# Side-chain swaps in a nanobody against an SH3b domain-containing protein

## The starting design

The starting design is a nanobody modelled against an SH3b domain-containing protein. All structures and binding effects described here are computed, and none is measured.

Target: MVLGTPVVADADTIRTYPVAPGVRLNVRSGPGTTYGIVRVLPEGARVPIFCQTTGTTVTGPYGTSKIWDNIDNGEYVSDAYVYTGSDGNVASPCG

Starting nanobody: DVQLVESGGGLVQPGGSLRLSCAASESISSSEPMAWYRQGPGEQRELVAVILSGDRTLYADSVKGRFTISRDNAKNMVYLLMSNLRPEDTAVYYCNRLIRTPWGQGTQVTVSS

The two are predicted to dock like this:
Amino acid sequence: MVLGTPVVADADTIRTYPVAPGVRLNVRSGPGTTYGIVRVLPEGARVPIFCQTTGTTVTGPYGTSKIWDNIDNGEYVSDAYVYTGSDGNVASPCG
Amino acid sequence: DVQLVESGGGLVQPGGSLRLSCAASESISSSEPMAWYRQGPGEQRELVAVILSGDRTLYADSVKGRFTISRDNAKNMVYLLMSNLRPEDTAVYYCNRLIRTPWGQGTQVTVSS
Repeated sequence: MVLGTPVVADADTIRTYPVAPGVRLNVRSGPGTTYGIVRVLPEGARVPIFCQTTGTTVTGPYGTSKIWDNIDNGEYVSDAYVYTGSDGNVASPCG
Repeated sequence: DVQLVESGGGLVQPGGSLRLSCAASESISSSEPMAWYRQGPGEQRELVAVILSGDRTLYADSVKGRFTISRDNAKNMVYLLMSNLRPEDTAVYYCNRLIRTPWGQGTQVTVSS
């Protein structure tokens, strides 16, 4: 059975989390669907989460969420599309 | 609004060490993640090290065990200590705020005999 669980990394390795199967996920310049799309992640992408902040509400495969994940310099994705294995936050607040 | 300036690059032999510095024009919260990236010739910019809230540090596999990110919030500085350098570490190195910052000019590291 292949579960969409996060890749378990060594304590000091950059951890990544899978984007929902079959999804091409929009990457936004800020924490919300009102921010411009800066790129689109291909199916099967994995993303790091460096900090998390609240933004616009998104309903996705993993539920309805206001949480947005910072994945790179000035890049955000909705947590509703990222499998973290947790109902809560997996990283510190961005601010 | 925060300006970041990288320095400390240079020419070094394989196996050598360098410490890169990143000076911020004003203080950045100790809870805000900071990172070092690098871009080699003809390559895309890649993330090499991150320092998170509580000074937790994370590394790309290619530099783990050789590079150390640190910061001194009192001096508005972020550092990258690079040890056991290899030719493939040749790149322009940039520091950046992960939440949002324009890119600086970076600092060139060249590892060559």

Numbering runs sequentially along each chain, without an antibody scheme. The binder's Pro33, Leu47, Val50, Leu52 and Leu98 gather around Phe50, on a strand of the target. To one side, binder Leu58, Tyr59 and Lys64 meet the target loop spanning Asp10 to Ile14. To the other, framework Tyr37 and CDR3 hydrogen-bond around the target's Asp72 and Asn73. Each mutant is made from, and compared with, the best design so far, called the working design.

## L58K

Binder Leu58, in CDR2, packs against the target's Asp12 and Ile14. In the L58K mutant, predicted binding is preserved, and the swap is not kept. Lysine lies along the loop and hydrogen-bonds to the Ala11 backbone, a gain perhaps offset by the like charge of target Arg15 nearby.

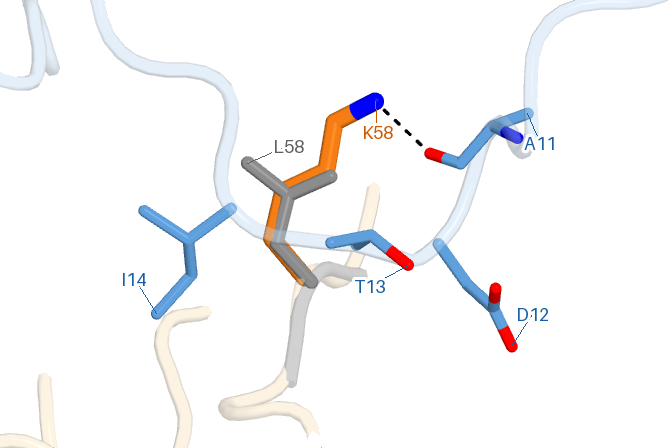
L58K beside Ala11 to Ile14, with the old side chain in gray, the new one in orange and target residues in blue. The close-ups each come from a single predicted structure, whose polar contacts are dashed; the text counts only contacts that most of the models share.

## L98Y and R100P

In CDR3, Leu98 rests on the target's Phe50 and Asp72, with backbone bonds to Asn70 and Gly74, while Arg100 grazes Asn73 and Gly74. The pair is predicted to be strongly unfavorable. No reliable pose emerges; tyrosine's bulk or proline's rigidity could be responsible.

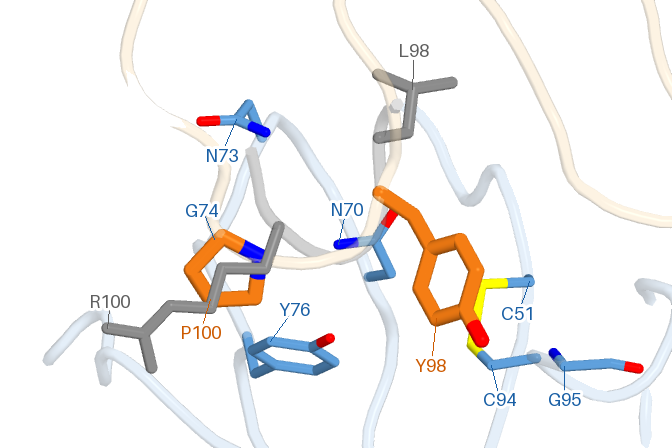
L98Y and R100P with target residues including Asn70, Asn73, Gly74 and Tyr76.

## R100Y and T101N

Binder Arg100 and Thr101 both skim the target's Asn73. The model says that swapping them leaves the interface about as strong, so the working design stands. Tyr100 remains peripheral and Asn101 gains a backbone hydrogen bond to Asn73, while the binder's Lys64 loses its salt bridge to Asp10. Gains and losses may cancel.

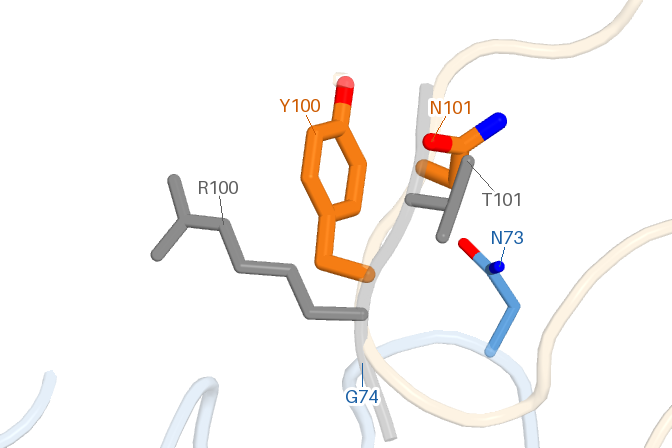
R100Y and T101N near target Asn73 and Gly74.

## L52I and S53T

In CDR2, Leu52 packs on the target's Phe50, and Ser53 brushes Ser92. This mutant's predicted affinity decreases. Thr53 stays marginal and Ile52 hardly reaches the ring. Lost packing may contribute, but neither swap is isolated.

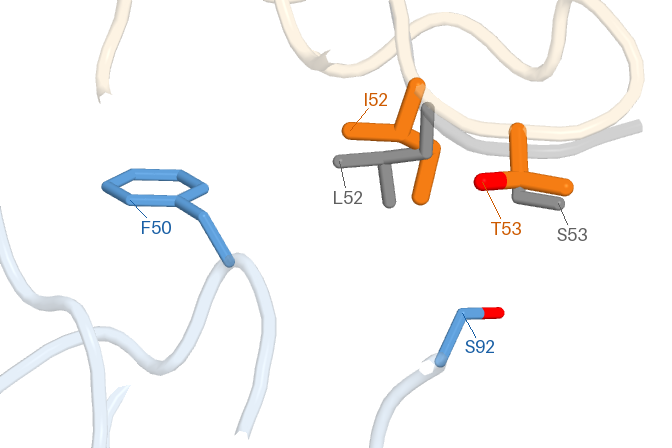
L52I and S53T with target Phe50 and Ser92.

## L58K and I99N

Binder Leu58 lies on the target's Asp12 and Ile14; Ile99, in CDR3, packs on Cys94 and bonds through its backbone to Tyr76. The mutant's modelled binding falls far below the working design's, with no dependable pose. Since L58K alone is neutral, suspicion falls on replacing hydrophobic Ile99 with polar asparagine.

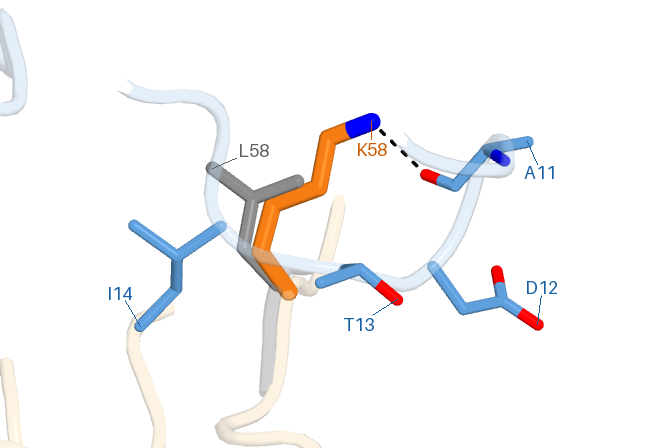
L58K, from the double mutant, beside target Ala11 to Ile14.

## L52A

Binder Leu52 covers part of the target's Phe50. With L52A, predicted binding is greatly diminished. Alanine holds no steady contact, probably being too short, and hydrogen bonds from binder Tyr37 and Ile99 also disappear.

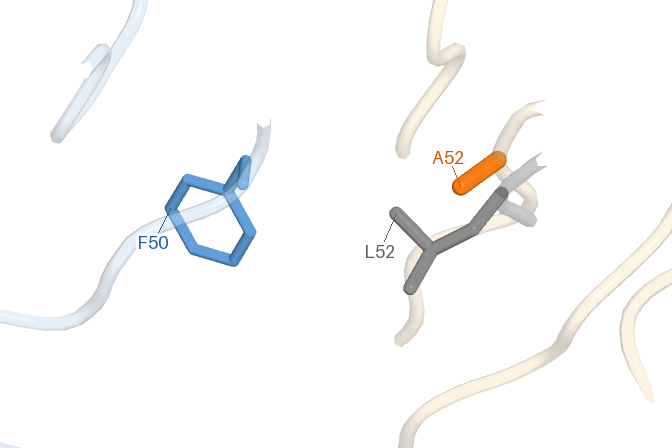
L52A opposite target Phe50.

## N96H

Asn96, at the base of CDR3, hydrogen-bonds to the target's Asn73. N96H is computed to be highly unfavorable. Histidine keeps that bond and adds packing, while binder Arg97 loses its backbone bond to Asn73 and residues 100 and 101 meet Gly74. The ring may disturb CDR3, but the contacts do not explain so large a loss.

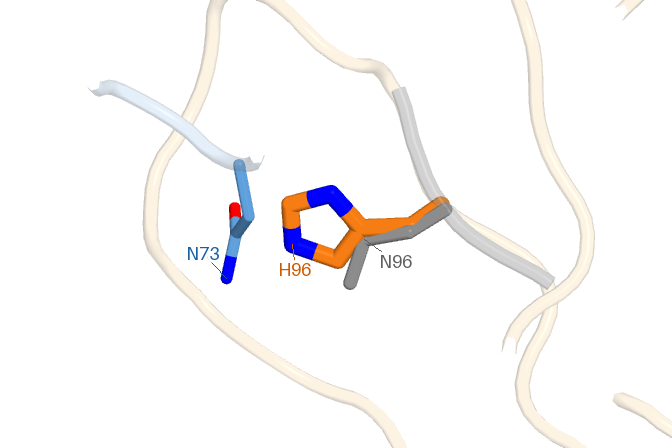
N96H next to target Asn73.

## S31T

Ser31, in CDR1, lightly touches the target's Pro93 and Gly95. According to the model, S31T leaves the interface intact, and it is not retained. Threonine is equally peripheral, so its extra methyl probably has little to pack against.

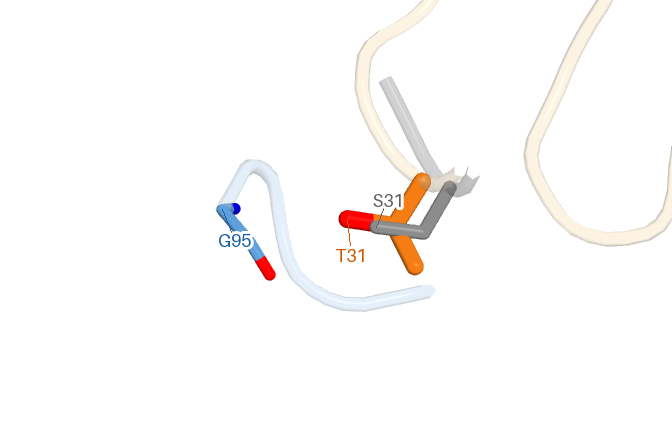
S31T near target Gly95.

## L58F and N96E

Binder Leu58 contacts the target's Asp12 and Ile14, and Asn96 bonds to Asn73. Expected affinity drops sharply for this pair, and the model cannot place the binder with confidence. Glutamate might be repelled by target Asp72, or phenylalanine might crowd the loop.

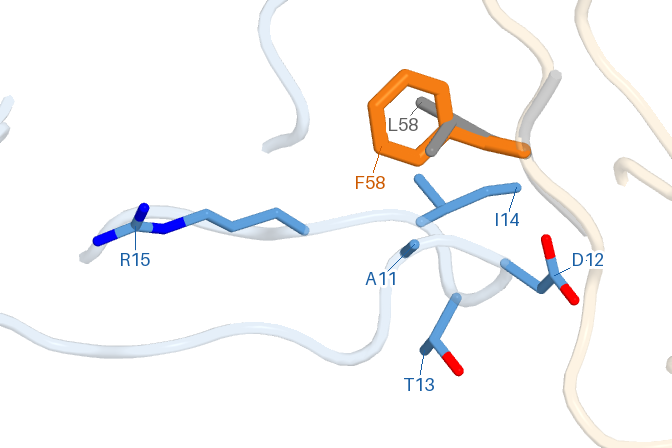
L58F, from the double mutant, beside target Ala11 to Arg15.

## L52V

Binder Leu52 sits against the target's Phe50. Predicted binding of the L52V mutant parallels the working design, which is unchanged. Valine only grazes the ring, and the hydrogen bonds lost with alanine are lost again. A mid-sized aliphatic residue seems sufficient, though the contacts do not show why valine fares so much better than alanine.

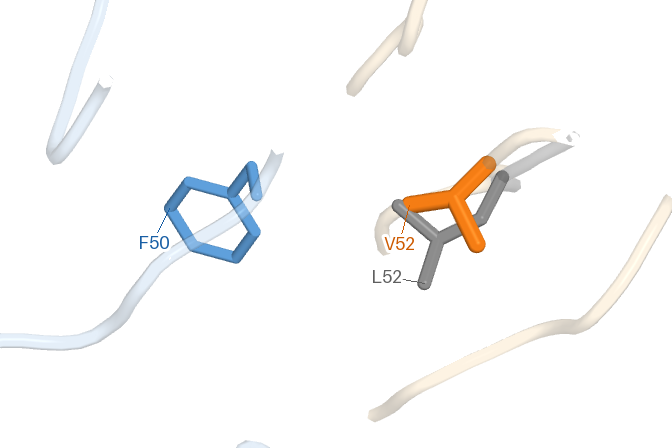
L52V opposite target Phe50.

## L52D

Binder Leu52 offers the target's Phe50 a nonpolar surface. With L52D, modelled binding is diminished. Aspartate makes no lasting contact, consistent with a carboxylate being a poor partner for an aromatic face.

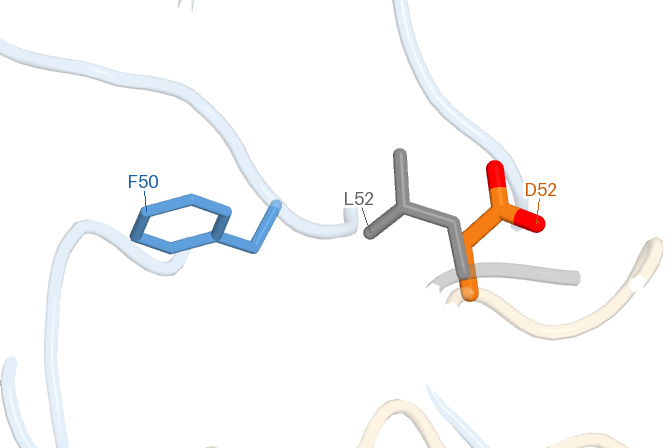
L52D opposite target Phe50.

## L58E

Binder Leu58 packs on Asp12 and Ile14 in the target loop. L58E is predicted to be favorable and becomes the working design. Glutamate packs on Thr13 and Ile14. Its charge may suit nearby target Arg15, although no salt bridge appears.

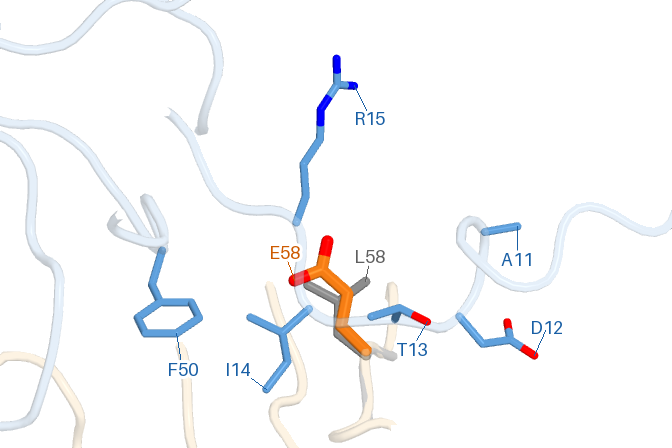
L58E with target Ala11 to Arg15 and Phe50.

## P33F and Y59D

Pro33, in CDR1, packs on the target's Phe50 and Cys51; Tyr59, in CDR2, pairs backbones with Asp12 and Ile14 and leans on Asp12. The model says these swaps severely weaken the interface, yielding no trustworthy pose. Aspartate would approach an already acidic loop, and phenylalanine may not fit proline's space, but their effects cannot be separated.

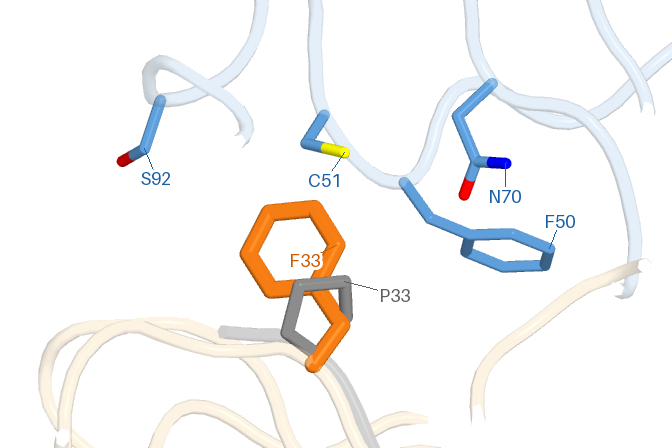
P33F, laid onto the earlier design's pose, with target Phe50, Cys51, Asn70 and Ser92.

## L52W and Y59F

Binder Leu52 contacts the target's Phe50, while Tyr59 lies along Asp12 and Ile14. The mutant's computed affinity decreases steeply. Trp52 still packs on Phe50 and Phe59 keeps the backbone pairing, but binder Tyr37 and Asn96 lose hydrogen bonds to Asn73. Tryptophan's bulk may unsettle that region, though the lost tyrosine hydroxyl could also matter.

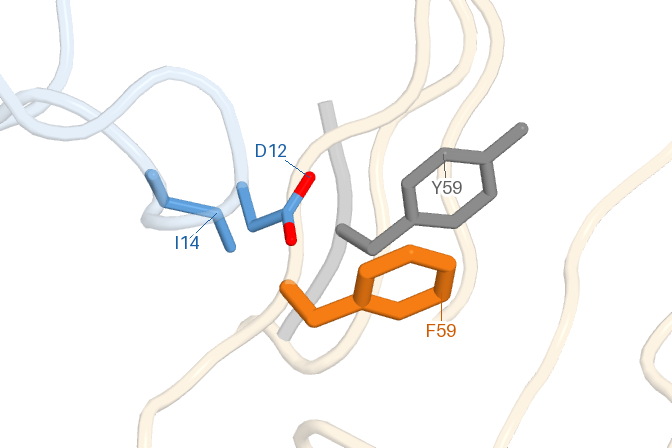
Y59F, from the double mutant, with target Asp12 and Ile14.

## L52F

Binder Leu52 meets the target's Phe50 with an aliphatic side chain. In predicted binding, L52F underperforms the working design by a wide margin. The rings pack together, yet binder Tyr37 and Arg97 lose bonds to Asn73 while Thr101 gains one. As with tryptophan, the site may have too little room for an aromatic.

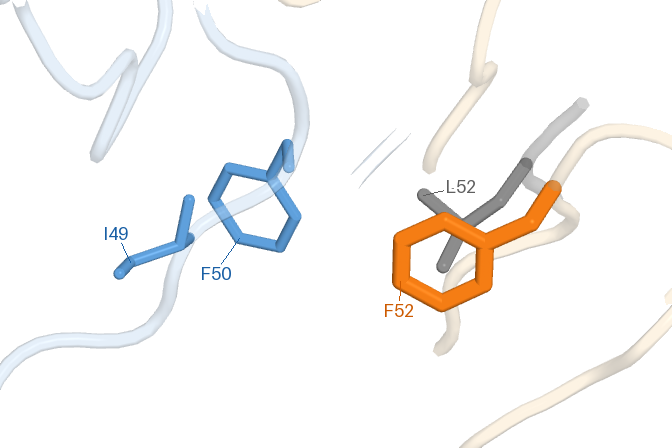
L52F with target Ile49 and Phe50.

## P33G

Binder Pro33 rests on the target's Phe50 and Cys51. With P33G, expected binding is much diminished. Glycine keeps no stable contact and the pose shifts, plausibly because both packing and backbone restraint are gone.

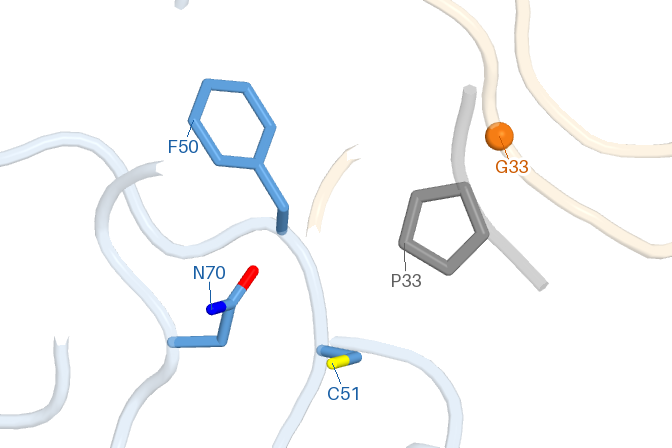
P33G with target Phe50, Cys51 and Asn70.

## P33R and E58K

Binder Pro33 touches the target's Phe50 and Cys51, and Glu58 touches Thr13 and Ile14. The pair is predicted to be favorable, and both swaps enter the working design.

The binder settles into a different pose. Arg33 packs on Phe50, forms a salt bridge with Asp72 and hydrogen-bonds to Asn73, while binder Tyr37 gives up its bonds to those last two residues. Lys58 bonds to the Ala11 backbone and packs on Asp12, Ile14 and Phe50. Both side chains offer a hydrocarbon stem and a charged tip, which may suit an aromatic patch bordered by acids. Lys58 alone is neutral in the starting design, so the gain appears to require Arg33.

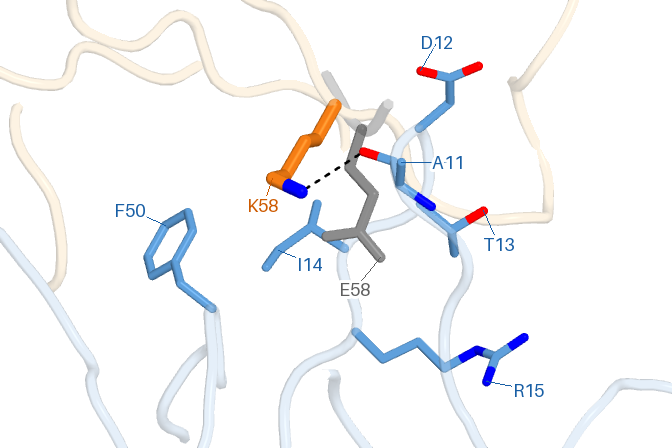
E58K, from the double mutant, with target Ala11 to Arg15 and Phe50.

## I99P

In the new pose, binder Ile99 packs on the target's Val47 and Pro48 and makes a backbone bond to Arg39. The model says I99P weakens the interface. The pose shifts, Pro99 lies against Cys51, Asn70 and Cys94, and binder Arg33 loses its Asp72 salt bridge. Proline's constrained backbone may be incompatible with the previous CDR3 placement.

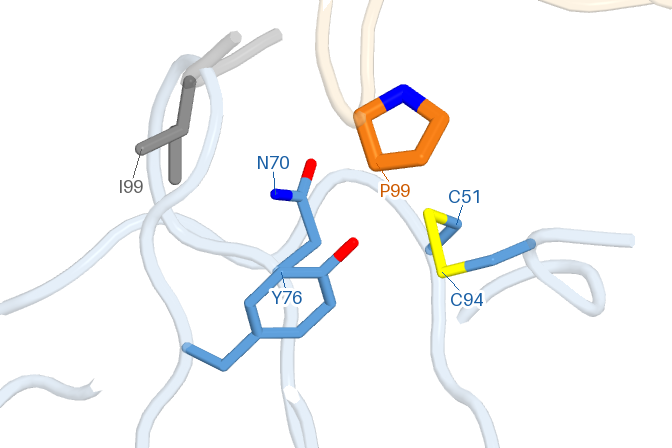
I99P, with the old binder laid onto the new pose, near target Cys51, Asn70, Tyr76 and Cys94.

## K58L

Binder Lys58 reaches the target's Ala11 backbone and packs on Asp12, Ile14 and Phe50. On reversion to leucine, predicted affinity decreases greatly. Leu58 contacts Asp12 to Ile14 but misses Ala11 and Phe50, the pose shifts, and binder Arg33 stops packing on Phe50 and Asp72. Arg33 therefore seems to need Lys58 to hold its favored arrangement.

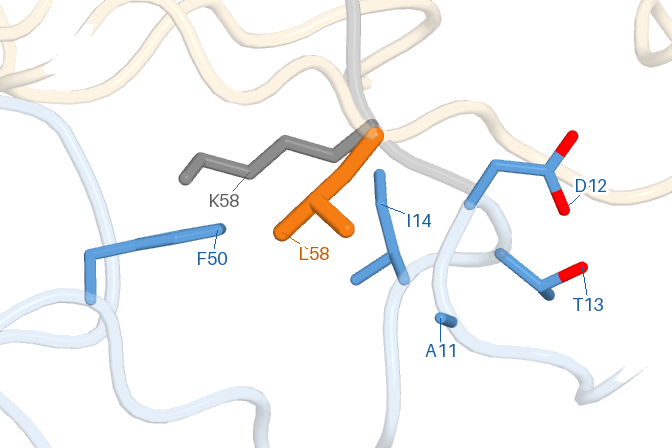
K58L with target Ala11 to Ile14 and Phe50.

## The final design and what the target wants

The best design overall carries P33R and L58K relative to the start, and is predicted to bind far better, with a confidently modelled interface.

Final nanobody: DVQLVESGGGLVQPGGSLRLSCAASESISSSERMAWYRQGPGEQRELVAVILSGDRTKYADSVKGRFTISRDNAKNMVYLLMSNLRPEDTAVYYCNRLIRTPWGQGTQVTVSS

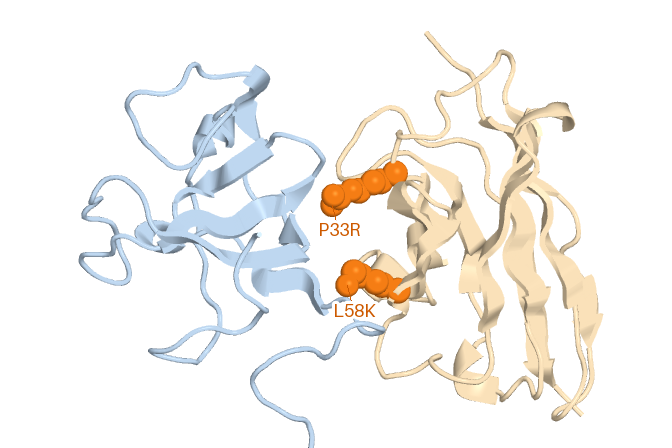
The final complex, with the target in pale blue, the binder in pale orange and side chains that differ from the start as orange spheres.

The predictions favor a binder that surrounds the target's Phe50 and Ile14 with nonpolar surface, supplied by Leu47, Val50, Leu52, Leu98 and the stems of Arg33 and Lys58. Those two basic residues are favored as a pair, their tips reaching Asp72 and the Ala11 backbone. Position 52 prefers a mid-sized aliphatic, leucine or valine.

Along the target's Asp10 to Arg15 stretch, the final model pairs the backbone of binder Tyr59 with Asp12 and Ile14, and forms salt bridges from binder Lys64 to Asp10 and binder Asp61 to Arg15. In CDR3, Ile99 packs on the target's Val47 and Pro48, and Arg100 bridges to Asp72 and Glu75, so its earlier tolerance of substitution may no longer hold.

The predictions disfavor alanine, aspartate or an aromatic at binder position 52, glycine at 33, proline at 99, and leucine at 58 alongside Arg33. Histidine at 96 is also disfavored in the starting pose. Because the preferred side chain can depend on its partners and on the pose, a swap that looks neutral alone may still matter in combination.